# Fitting an antibody to an acidic carrier domain

How does an antibody grip a surface on which greasy side chains lie among carboxylates? Covering the former releases water, but covering the latter is costly unless they find new partners. The site considered here, on a carrier domain-containing protein from Haloarculaceae, poses both problems.

Target: MQSTAADQIESIISNRLHVEESGFDDETVITGEKLDAESLDIVEIAEAIDGELGVYLTVDDIEEMQTVGDLKSFVASELEGN

Starting antibody Fv: VH: QVQLQESGPGLVKPSETLSLTCTVSGFSFSNHAWSWIRQPPGKGLEWIGYIDYDGNSDFHSPLKSRVTISVDTSKNQFSLKLSSVTAADTAVYYCAKLLYRVSPSGLDIVGVDYWGQGTLVTVSS VL: DIQMTQSPSSLSASVGDRVTITCRASENINNNLAWYQQKQGKAPKLLLYAAKRLADGVPSRFSGSGSGTDYTLTISSLQPEDFATYFCQHGGSGPLTFGQGTKLEIK

Modelled complex:
Amino acid sequence: MQSTAADQIESIISNRLHVEESGFDDETVITGEKLDAESLDIVEIAEAIDGELGVYLTVDDIEEMQTVGDLKSFVASELEGN
Amino acid sequence: QVQLQESGPGLVKPSETLSLTCTVSGFSFSNHAWSWIRQPPGKGLEWIGYIDYDGNSDFHSPLKSRVTISVDTSKNQFSLKLSSVTAADTAVYYCAKLLYRVSPSGLDIVGVDYWGQGTLVTVSS
Amino acid sequence: DIQMTQSPSSLSASVGDRVTITCRASENINNNLAWYQQKQGKAPKLLLYAAKRLADGVPSRFSGSGSGTDYTLTISSLQPEDFATYFCQHGGSGPLTFGQGTKLEIK
């Protein structure tokens, strides 16, 4: 059984923000009350995604995202586009 | 839609200052980084420098002592001044929007997503 | 400064051909490589960045590959509008460095 990119993103968020995976879902706002990510947290999550999944996130990409689901969809699209 | 447009004199005398302005429309000026790039006729592209919305800047080191880049956010404009020009400064000058990725070390430039149409500046007596 | 070396410097091809252009960096650039198309008398246009990521509005016949120091732009089936000069570029923390270009001409 192979870990999905979506599972890896949830793990990255959980580990960086110290929130159990049961504490958020695809509709959860990354900077909202549940996850409370700040600018440095977002940078570190983006760095982990690049390192683990090989997906670059630009500032323009981040400005278009709000939720955990937005991040998962973007990364999945980038991984399948090549 | 995003548009960048260079303006300024097309002819500059040697030893004088080359001065160009870029007007940005169709896009928020804030939260982005802006650059000047030039291309001598029939030759390759040369980066001049950039400025970001916070006023952080960096310049191509051979040009650094002669280059100023500034912003006017109220007009959605940024500008280039290149002092003490010679014939070697004759080129098409482009203003540009930078793409950069999120990085703990700050600005990590990945490319240029929007270019102005370019303006030829000739340095001649 | 990181140097970007393109090959070939020029290339002749026919409509429908598969075309490849290569770019070599003087050191590992960790996939931070962009490709541009420039038609005579026009500004460059971004085709790809991050080595493989297609820019908005760019046809899918353009693709990028490579890693480390060696990168390739591929046009899978050449169209009449693809005759132009192509540049690679690396940015990072600066300076931005461009390859010297590859001129793609009609055969």

Residues are numbered sequentially along each chain. Antibody residues are marked heavy-chain or light-chain, and all others are the target's. Every structure and binding effect here is computed and would need confirming by experiment. Each step mutates the incumbent, the best design so far, and is compared with it.

## The light-chain contacts

Step 1. Light-chain R53 forms salt bridges with D61 and E78, hydrogen-bonds to the Y56 backbone and rests against F74 and E78. Light-chain N30 and Y49 graze Y56 and T58, respectively. What follows from light-chain N30D, Y49L and R53Y together?

Prediction: The modelled interaction gets weaker, and no reliable binding arrangement emerges. Removing a cation from between carboxylates is a plausible cause, though the three mutations cannot be separated.

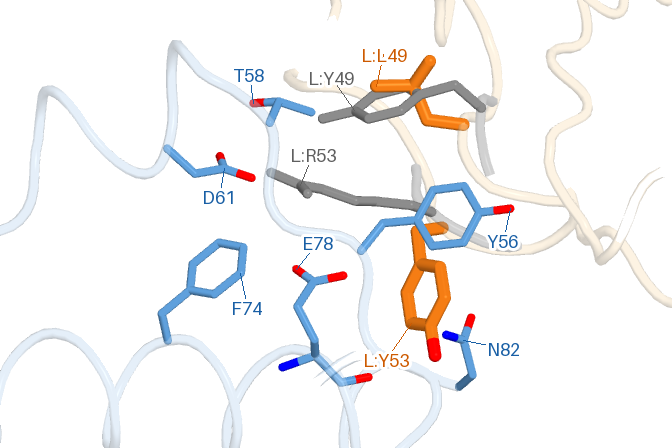
Light-chain R53Y and Y49L are overlaid on the earlier pose near Y56, T58, D61 and E78, with old side chains gray, new ones orange and target residues blue. In every panel, a dashed line is a polar contact in that particular model; the text follows the consensus of the predictions, so the two can differ.

## The CDR-H3 loop

Step 2. Heavy-chain R101 pairs with D50 and lies against Y56, heavy-chain V110 also meets Y56, and heavy-chain P104 sits on helical V43 and E47. How does the combination of heavy-chain R101N, P104Y and V110L fare?

Prediction: This variant is predicted to bind more weakly and cannot be placed with confidence. Charge, loop stiffness and bulk all change, so the cause is ambiguous.

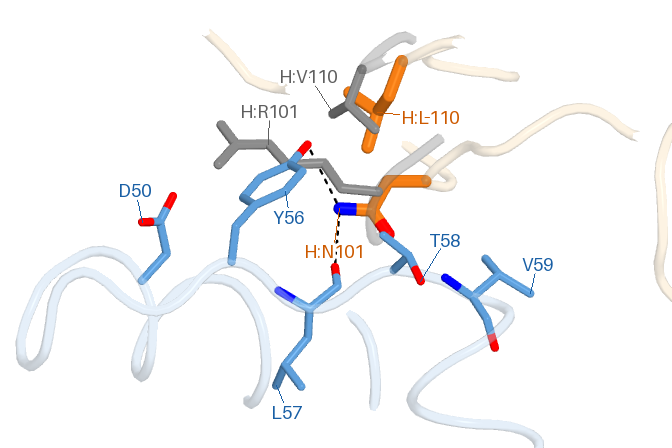
Heavy-chain R101N and V110L appear with D50 and Y56 through V59.

Step 3. Heavy-chain V110 touches the loop residue Y56. What happens with heavy-chain V110Y alone?

Prediction: The modelled interaction weakens, leaving the pose uncertain. Aromatic rings can stack, but there may be no room for another here.

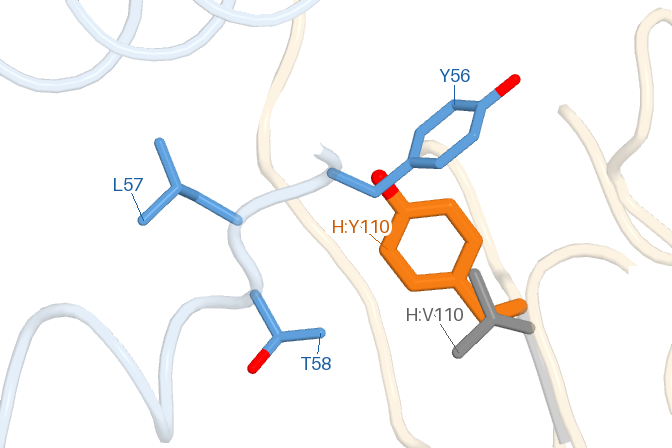
Heavy-chain V110Y is shown beside Y56, L57 and T58.

Step 4. Heavy-chain V102 nestles against V43 and V59, heavy-chain D113 lies near the like-charged D60, and heavy-chain R101 holds D50 and Y56. What is the net effect of heavy-chain R101Q, V102D and D113G?

Prediction: Weaker binding is expected, with no dependable pose. Any relief of repulsion is probably outweighed by losing a salt bridge or putting a carboxylate against valines.

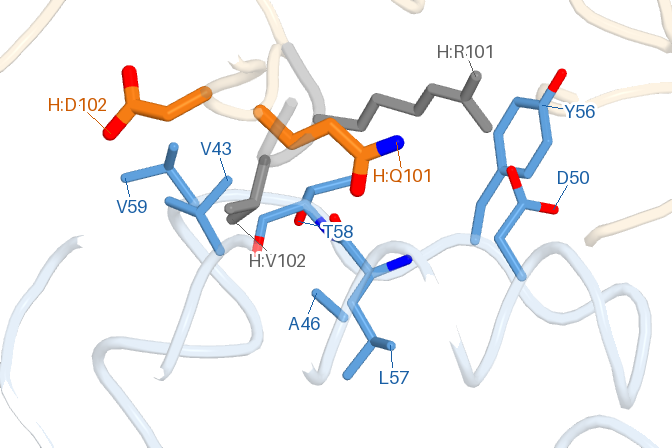
Heavy-chain R101Q and V102D are overlaid on the earlier pose near V43, D50, Y56 and V59.

Step 5. Heavy-chain V110L adds one carbon to the side chain touching Y56. What does that do?

Prediction: The modelled interaction is weaker, and the complex is not reliably defined. With tyrosine also losing, the position seems to suit valine's compact, beta-branched shape.

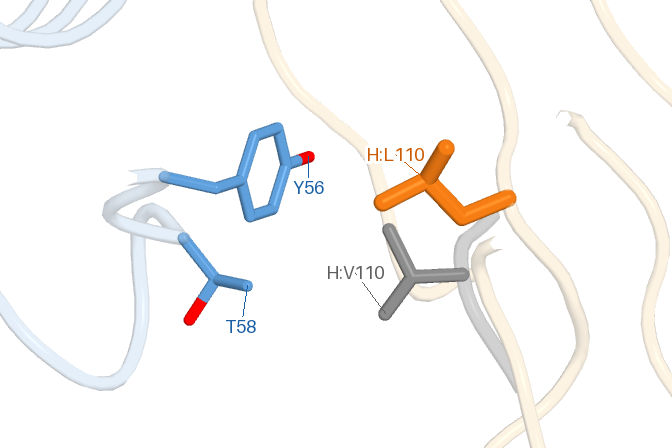
Heavy-chain V110L is drawn with Y56 and T58.

Step 6. Heavy-chain R101A shortens the side chain that reaches D50 and Y56 to a methyl group. How does binding respond?

Prediction: The antibody is predicted to bind more weakly, without a settled pose. Alanine offers neither charge nor reach, and either could matter.

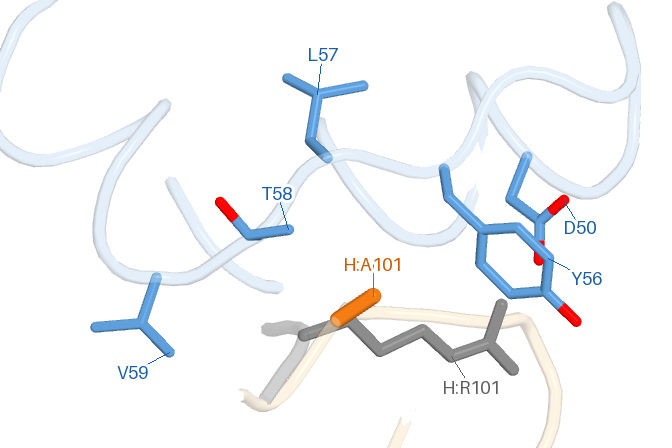
Heavy-chain R101A is shown with D50 and Y56 through V59.

Step 7. Heavy-chain R101Y offers the same partners, D50 and Y56, a ring and a hydroxyl. How does that compare with arginine?

Prediction: The modelled interaction gets weaker, and its geometry is unresolved. Bulk alone evidently does not suffice. Every replacement tried here is neutral, which points to the charge pairing with D50.

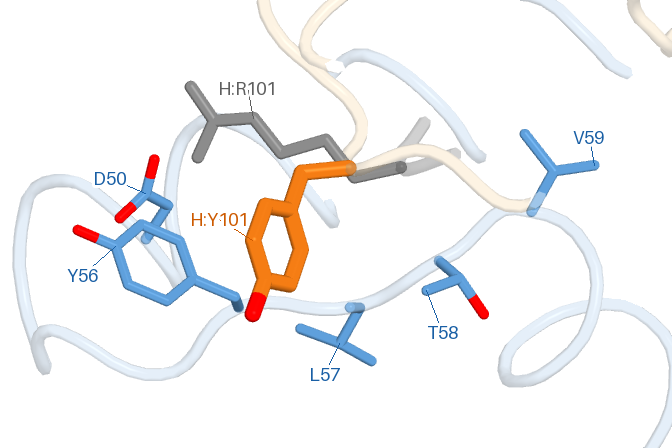
Heavy-chain R101Y appears near D50, Y56 and V59.

Step 8. Heavy-chain L99 leans on D60. What comes of giving it a polar amide through heavy-chain L99Q?

Prediction: Binding is predicted to weaken, with no trustworthy pose. Leucine may help shape the loop, but the contacts do not settle this. The starting design remains the incumbent.

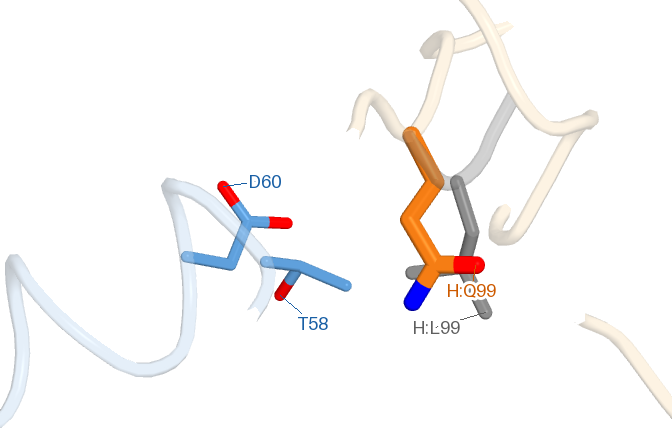
Heavy-chain L99Q is shown alongside T58 and D60.

## CDR-H1 and the acidic edge

Step 9. Heavy-chain F27 only brushes D60, as heavy-chain S103 does V43 and light-chain N32 does Y56. What results from heavy-chain F27R and S103T with light-chain N32E?

Prediction: The modelled interaction gets stronger, and all three mutations enter the incumbent. Heavy-chain R27 makes a salt bridge with E63, while heavy-chain T103 skims V43 and E47 and light-chain E32 skims Y56. The new charge pair is the likeliest contributor, although no variant isolates it.

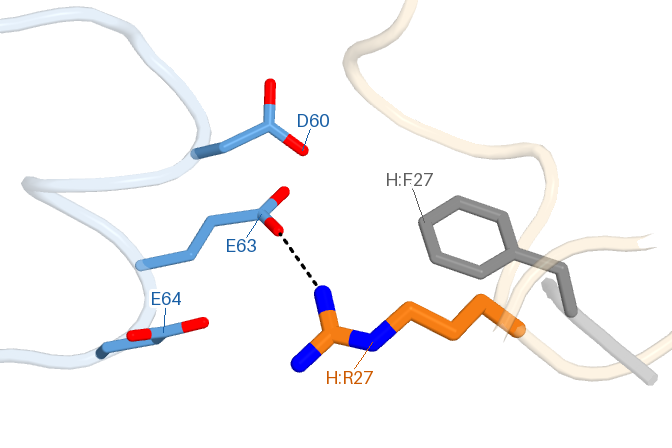
Heavy-chain F27R is drawn with D60, E63 and E64.

Step 10. Heavy-chain R27 now pairs with E63. What changes with heavy-chain R27K?

Prediction: The modelled interaction is about the same, so the incumbent keeps arginine. Lysine bridges both D60 and E63, while heavy-chain R101 loses its packing against D50. Either long cation appears to serve here.

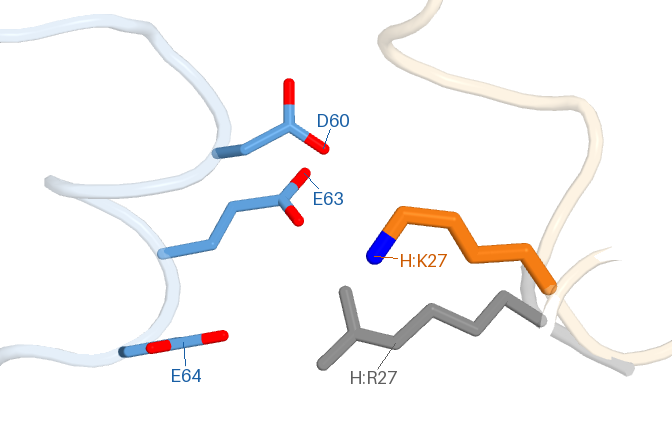
Heavy-chain R27K is shown facing D60, E63 and E64.

## Around Y56

Step 11. Heavy-chain I109 makes only glancing contact with Y56. What does the isomeric mutation, heavy-chain I109L, do?

Prediction: The variant is predicted to bind more weakly. Leucine keeps no steady target contact. Heavy-chain L99 gains packing on D60, but heavy-chain R101 loses packing on D50, and heavy-chain D108 loses a backbone hydrogen bond with Y56. Isoleucine probably helps position its neighbours.

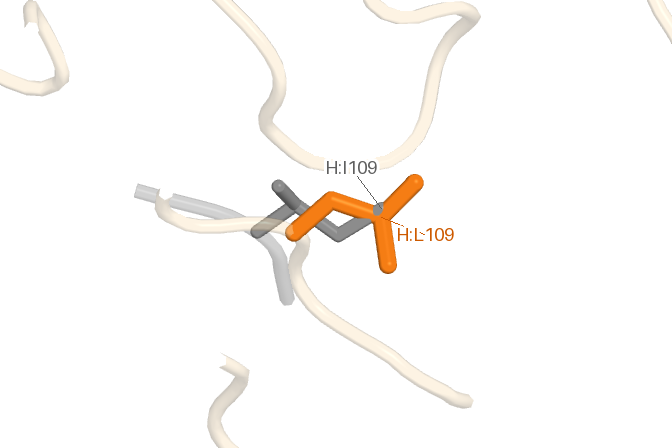
Heavy-chain I109L is shown, with no target residue near enough to draw.

Step 12. Heavy-chain V110 still rests on Y56. How does heavy-chain V110L behave alongside the mutations from step 9?

Prediction: Once more the modelled interaction weakens and the pose becomes unreliable. The apparent preference for valine holds in both backgrounds.

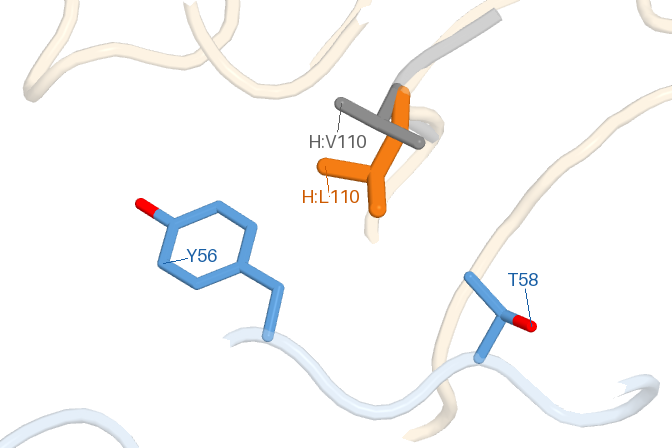
Heavy-chain V110L appears next to Y56 and T58.

Step 13. In the incumbent, light-chain A50 in CDR-L2 scarcely reaches Y56. What is the effect of light-chain A50V?

Prediction: The antibody is predicted to bind much more tightly, and the mutation joins the incumbent. Valine sits firmly against Y56, its extra methyl groups probably filling a gap beside the ring. Added bulk seems to pay where the existing contact is loose.

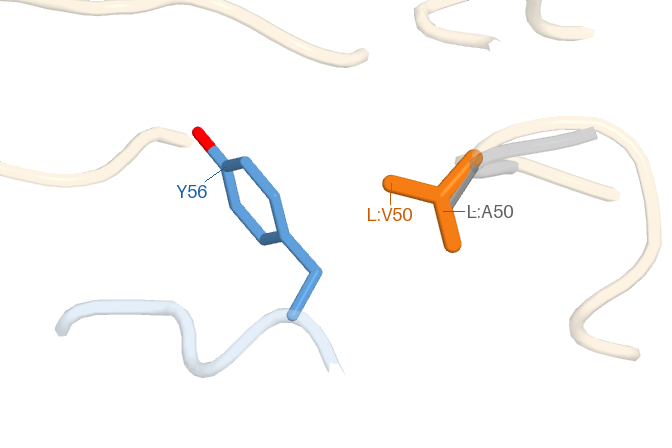
Light-chain A50V is drawn with Y56.

## The helical face and the V59–D60 stretch

Step 14. Heavy-chain P104 now lies only lightly against V43 and E47. How does heavy-chain P104L fare?

Prediction: The modelled interaction strengthens, and the incumbent takes on leucine. It packs against L40, suggesting that the longer side chain reaches nonpolar surface that proline misses. A freer backbone may also contribute.

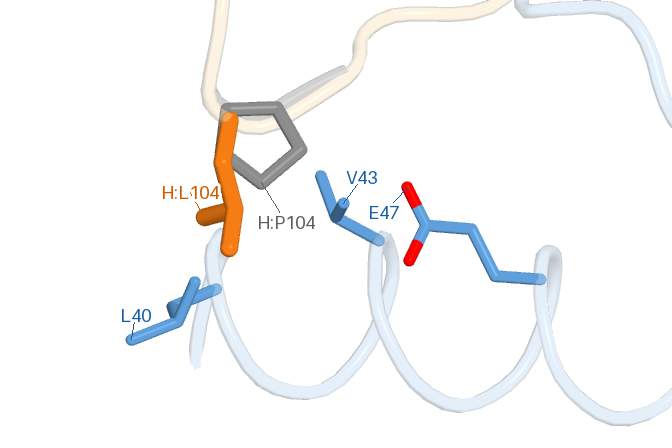
Heavy-chain P104L is shown with L40, V43 and E47.

Step 15. Heavy-chain Y100 lies against V59, and their backbones share a hydrogen bond. What does the larger ring of heavy-chain Y100W bring?

Prediction: Weaker binding is predicted. Tryptophan keeps both interactions, and heavy-chain L104 gains packing on V43 and E44 and a backbone hydrogen bond with E47. However, heavy-chain R101 loses its backbone hydrogen bond with Y56. The loop may shift toward the helix at the expense of a more valuable contact.

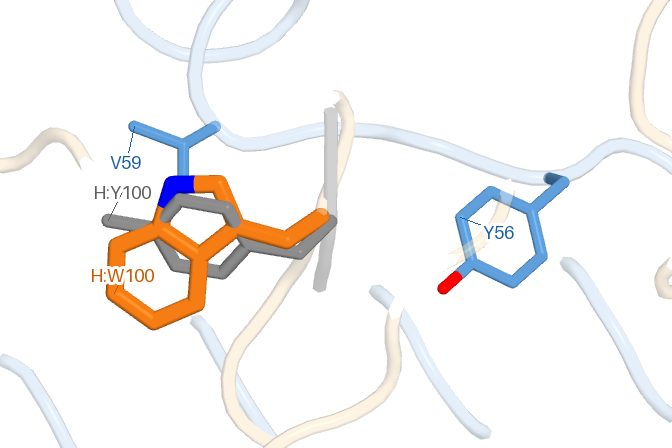
Heavy-chain Y100W appears with Y56 and V59.

Step 16. Heavy-chain K97 forms a salt bridge with D60. What happens with heavy-chain K97Y?

Prediction: The modelled interaction gets weaker, so lysine stays. Tyrosine hydrogen-bonds to D60 and packs against it, while heavy-chain R101 loses its packing on D50 and its backbone bond with Y56. A neutral donor probably compensates the carboxylate less well, especially with acidic heavy-chain D113 nearby.

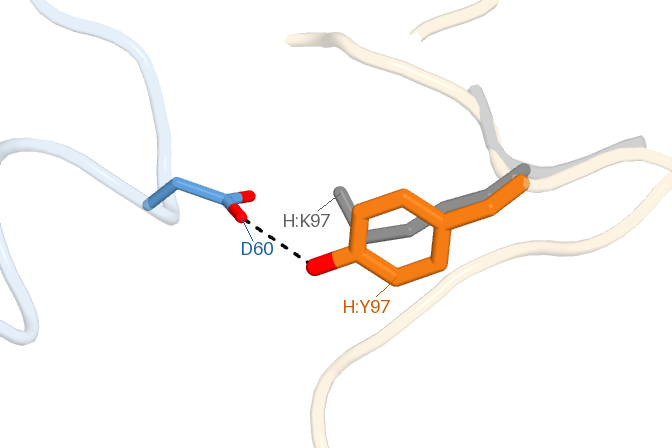
Heavy-chain K97Y is shown beside D60.

## The whole interface

The best design is the incumbent from step 14, carrying heavy-chain F27R, S103T and P104L and light-chain N32E and A50V. It is predicted to bind far more tightly than the starting antibody, with a confidently modelled interface.

Final design: VH: QVQLQESGPGLVKPSETLSLTCTVSGRSFSNHAWSWIRQPPGKGLEWIGYIDYDGNSDFHSPLKSRVTISVDTSKNQFSLKLSSVTAADTAVYYCAKLLYRVTLSGLDIVGVDYWGQGTLVTVSS VL: DIQMTQSPSSLSASVGDRVTITCRASENINNELAWYQQKQGKAPKLLLYVAKRLADGVPSRFSGSGSGTDYTLTISSLQPEDFATYFCQHGGSGPLTFGQGTKLEIK

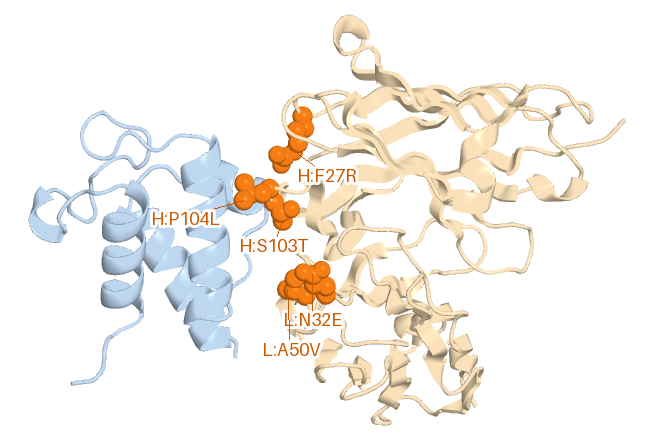
The final complex shows the target in pale blue, the antibody in pale orange and the changed side chains as orange spheres.

What does this target want from a binder? The predictions favor cations opposite its carboxylates: heavy-chain R101 at D50, heavy-chain K97 at D60, and arginine or lysine at heavy-chain 27 for E63, which also hydrogen-bonds with heavy-chain H32. Light-chain R53 serves D61 and covers F74 and E78, though it was never mutated alone.

They also favor closely fitted nonpolar contacts. Y56 takes valines at light-chain 50 and heavy-chain 110, along with hydrogen bonds from heavy-chain R101 and D108. Heavy-chain Y100 holds V59 through both packing and backbone pairing, while heavy-chain V102 and L104 cover V43 and L40.

The predictions argue against neutralizing heavy-chain 97 or 101, enlarging heavy-chain 100 or 110, and the seemingly mild heavy-chain mutations L99Q and I109L. On this surface they favor filling loose contacts while preserving the salt bridges and backbone hydrogen bonds that appear to hold CDR-H3 in place.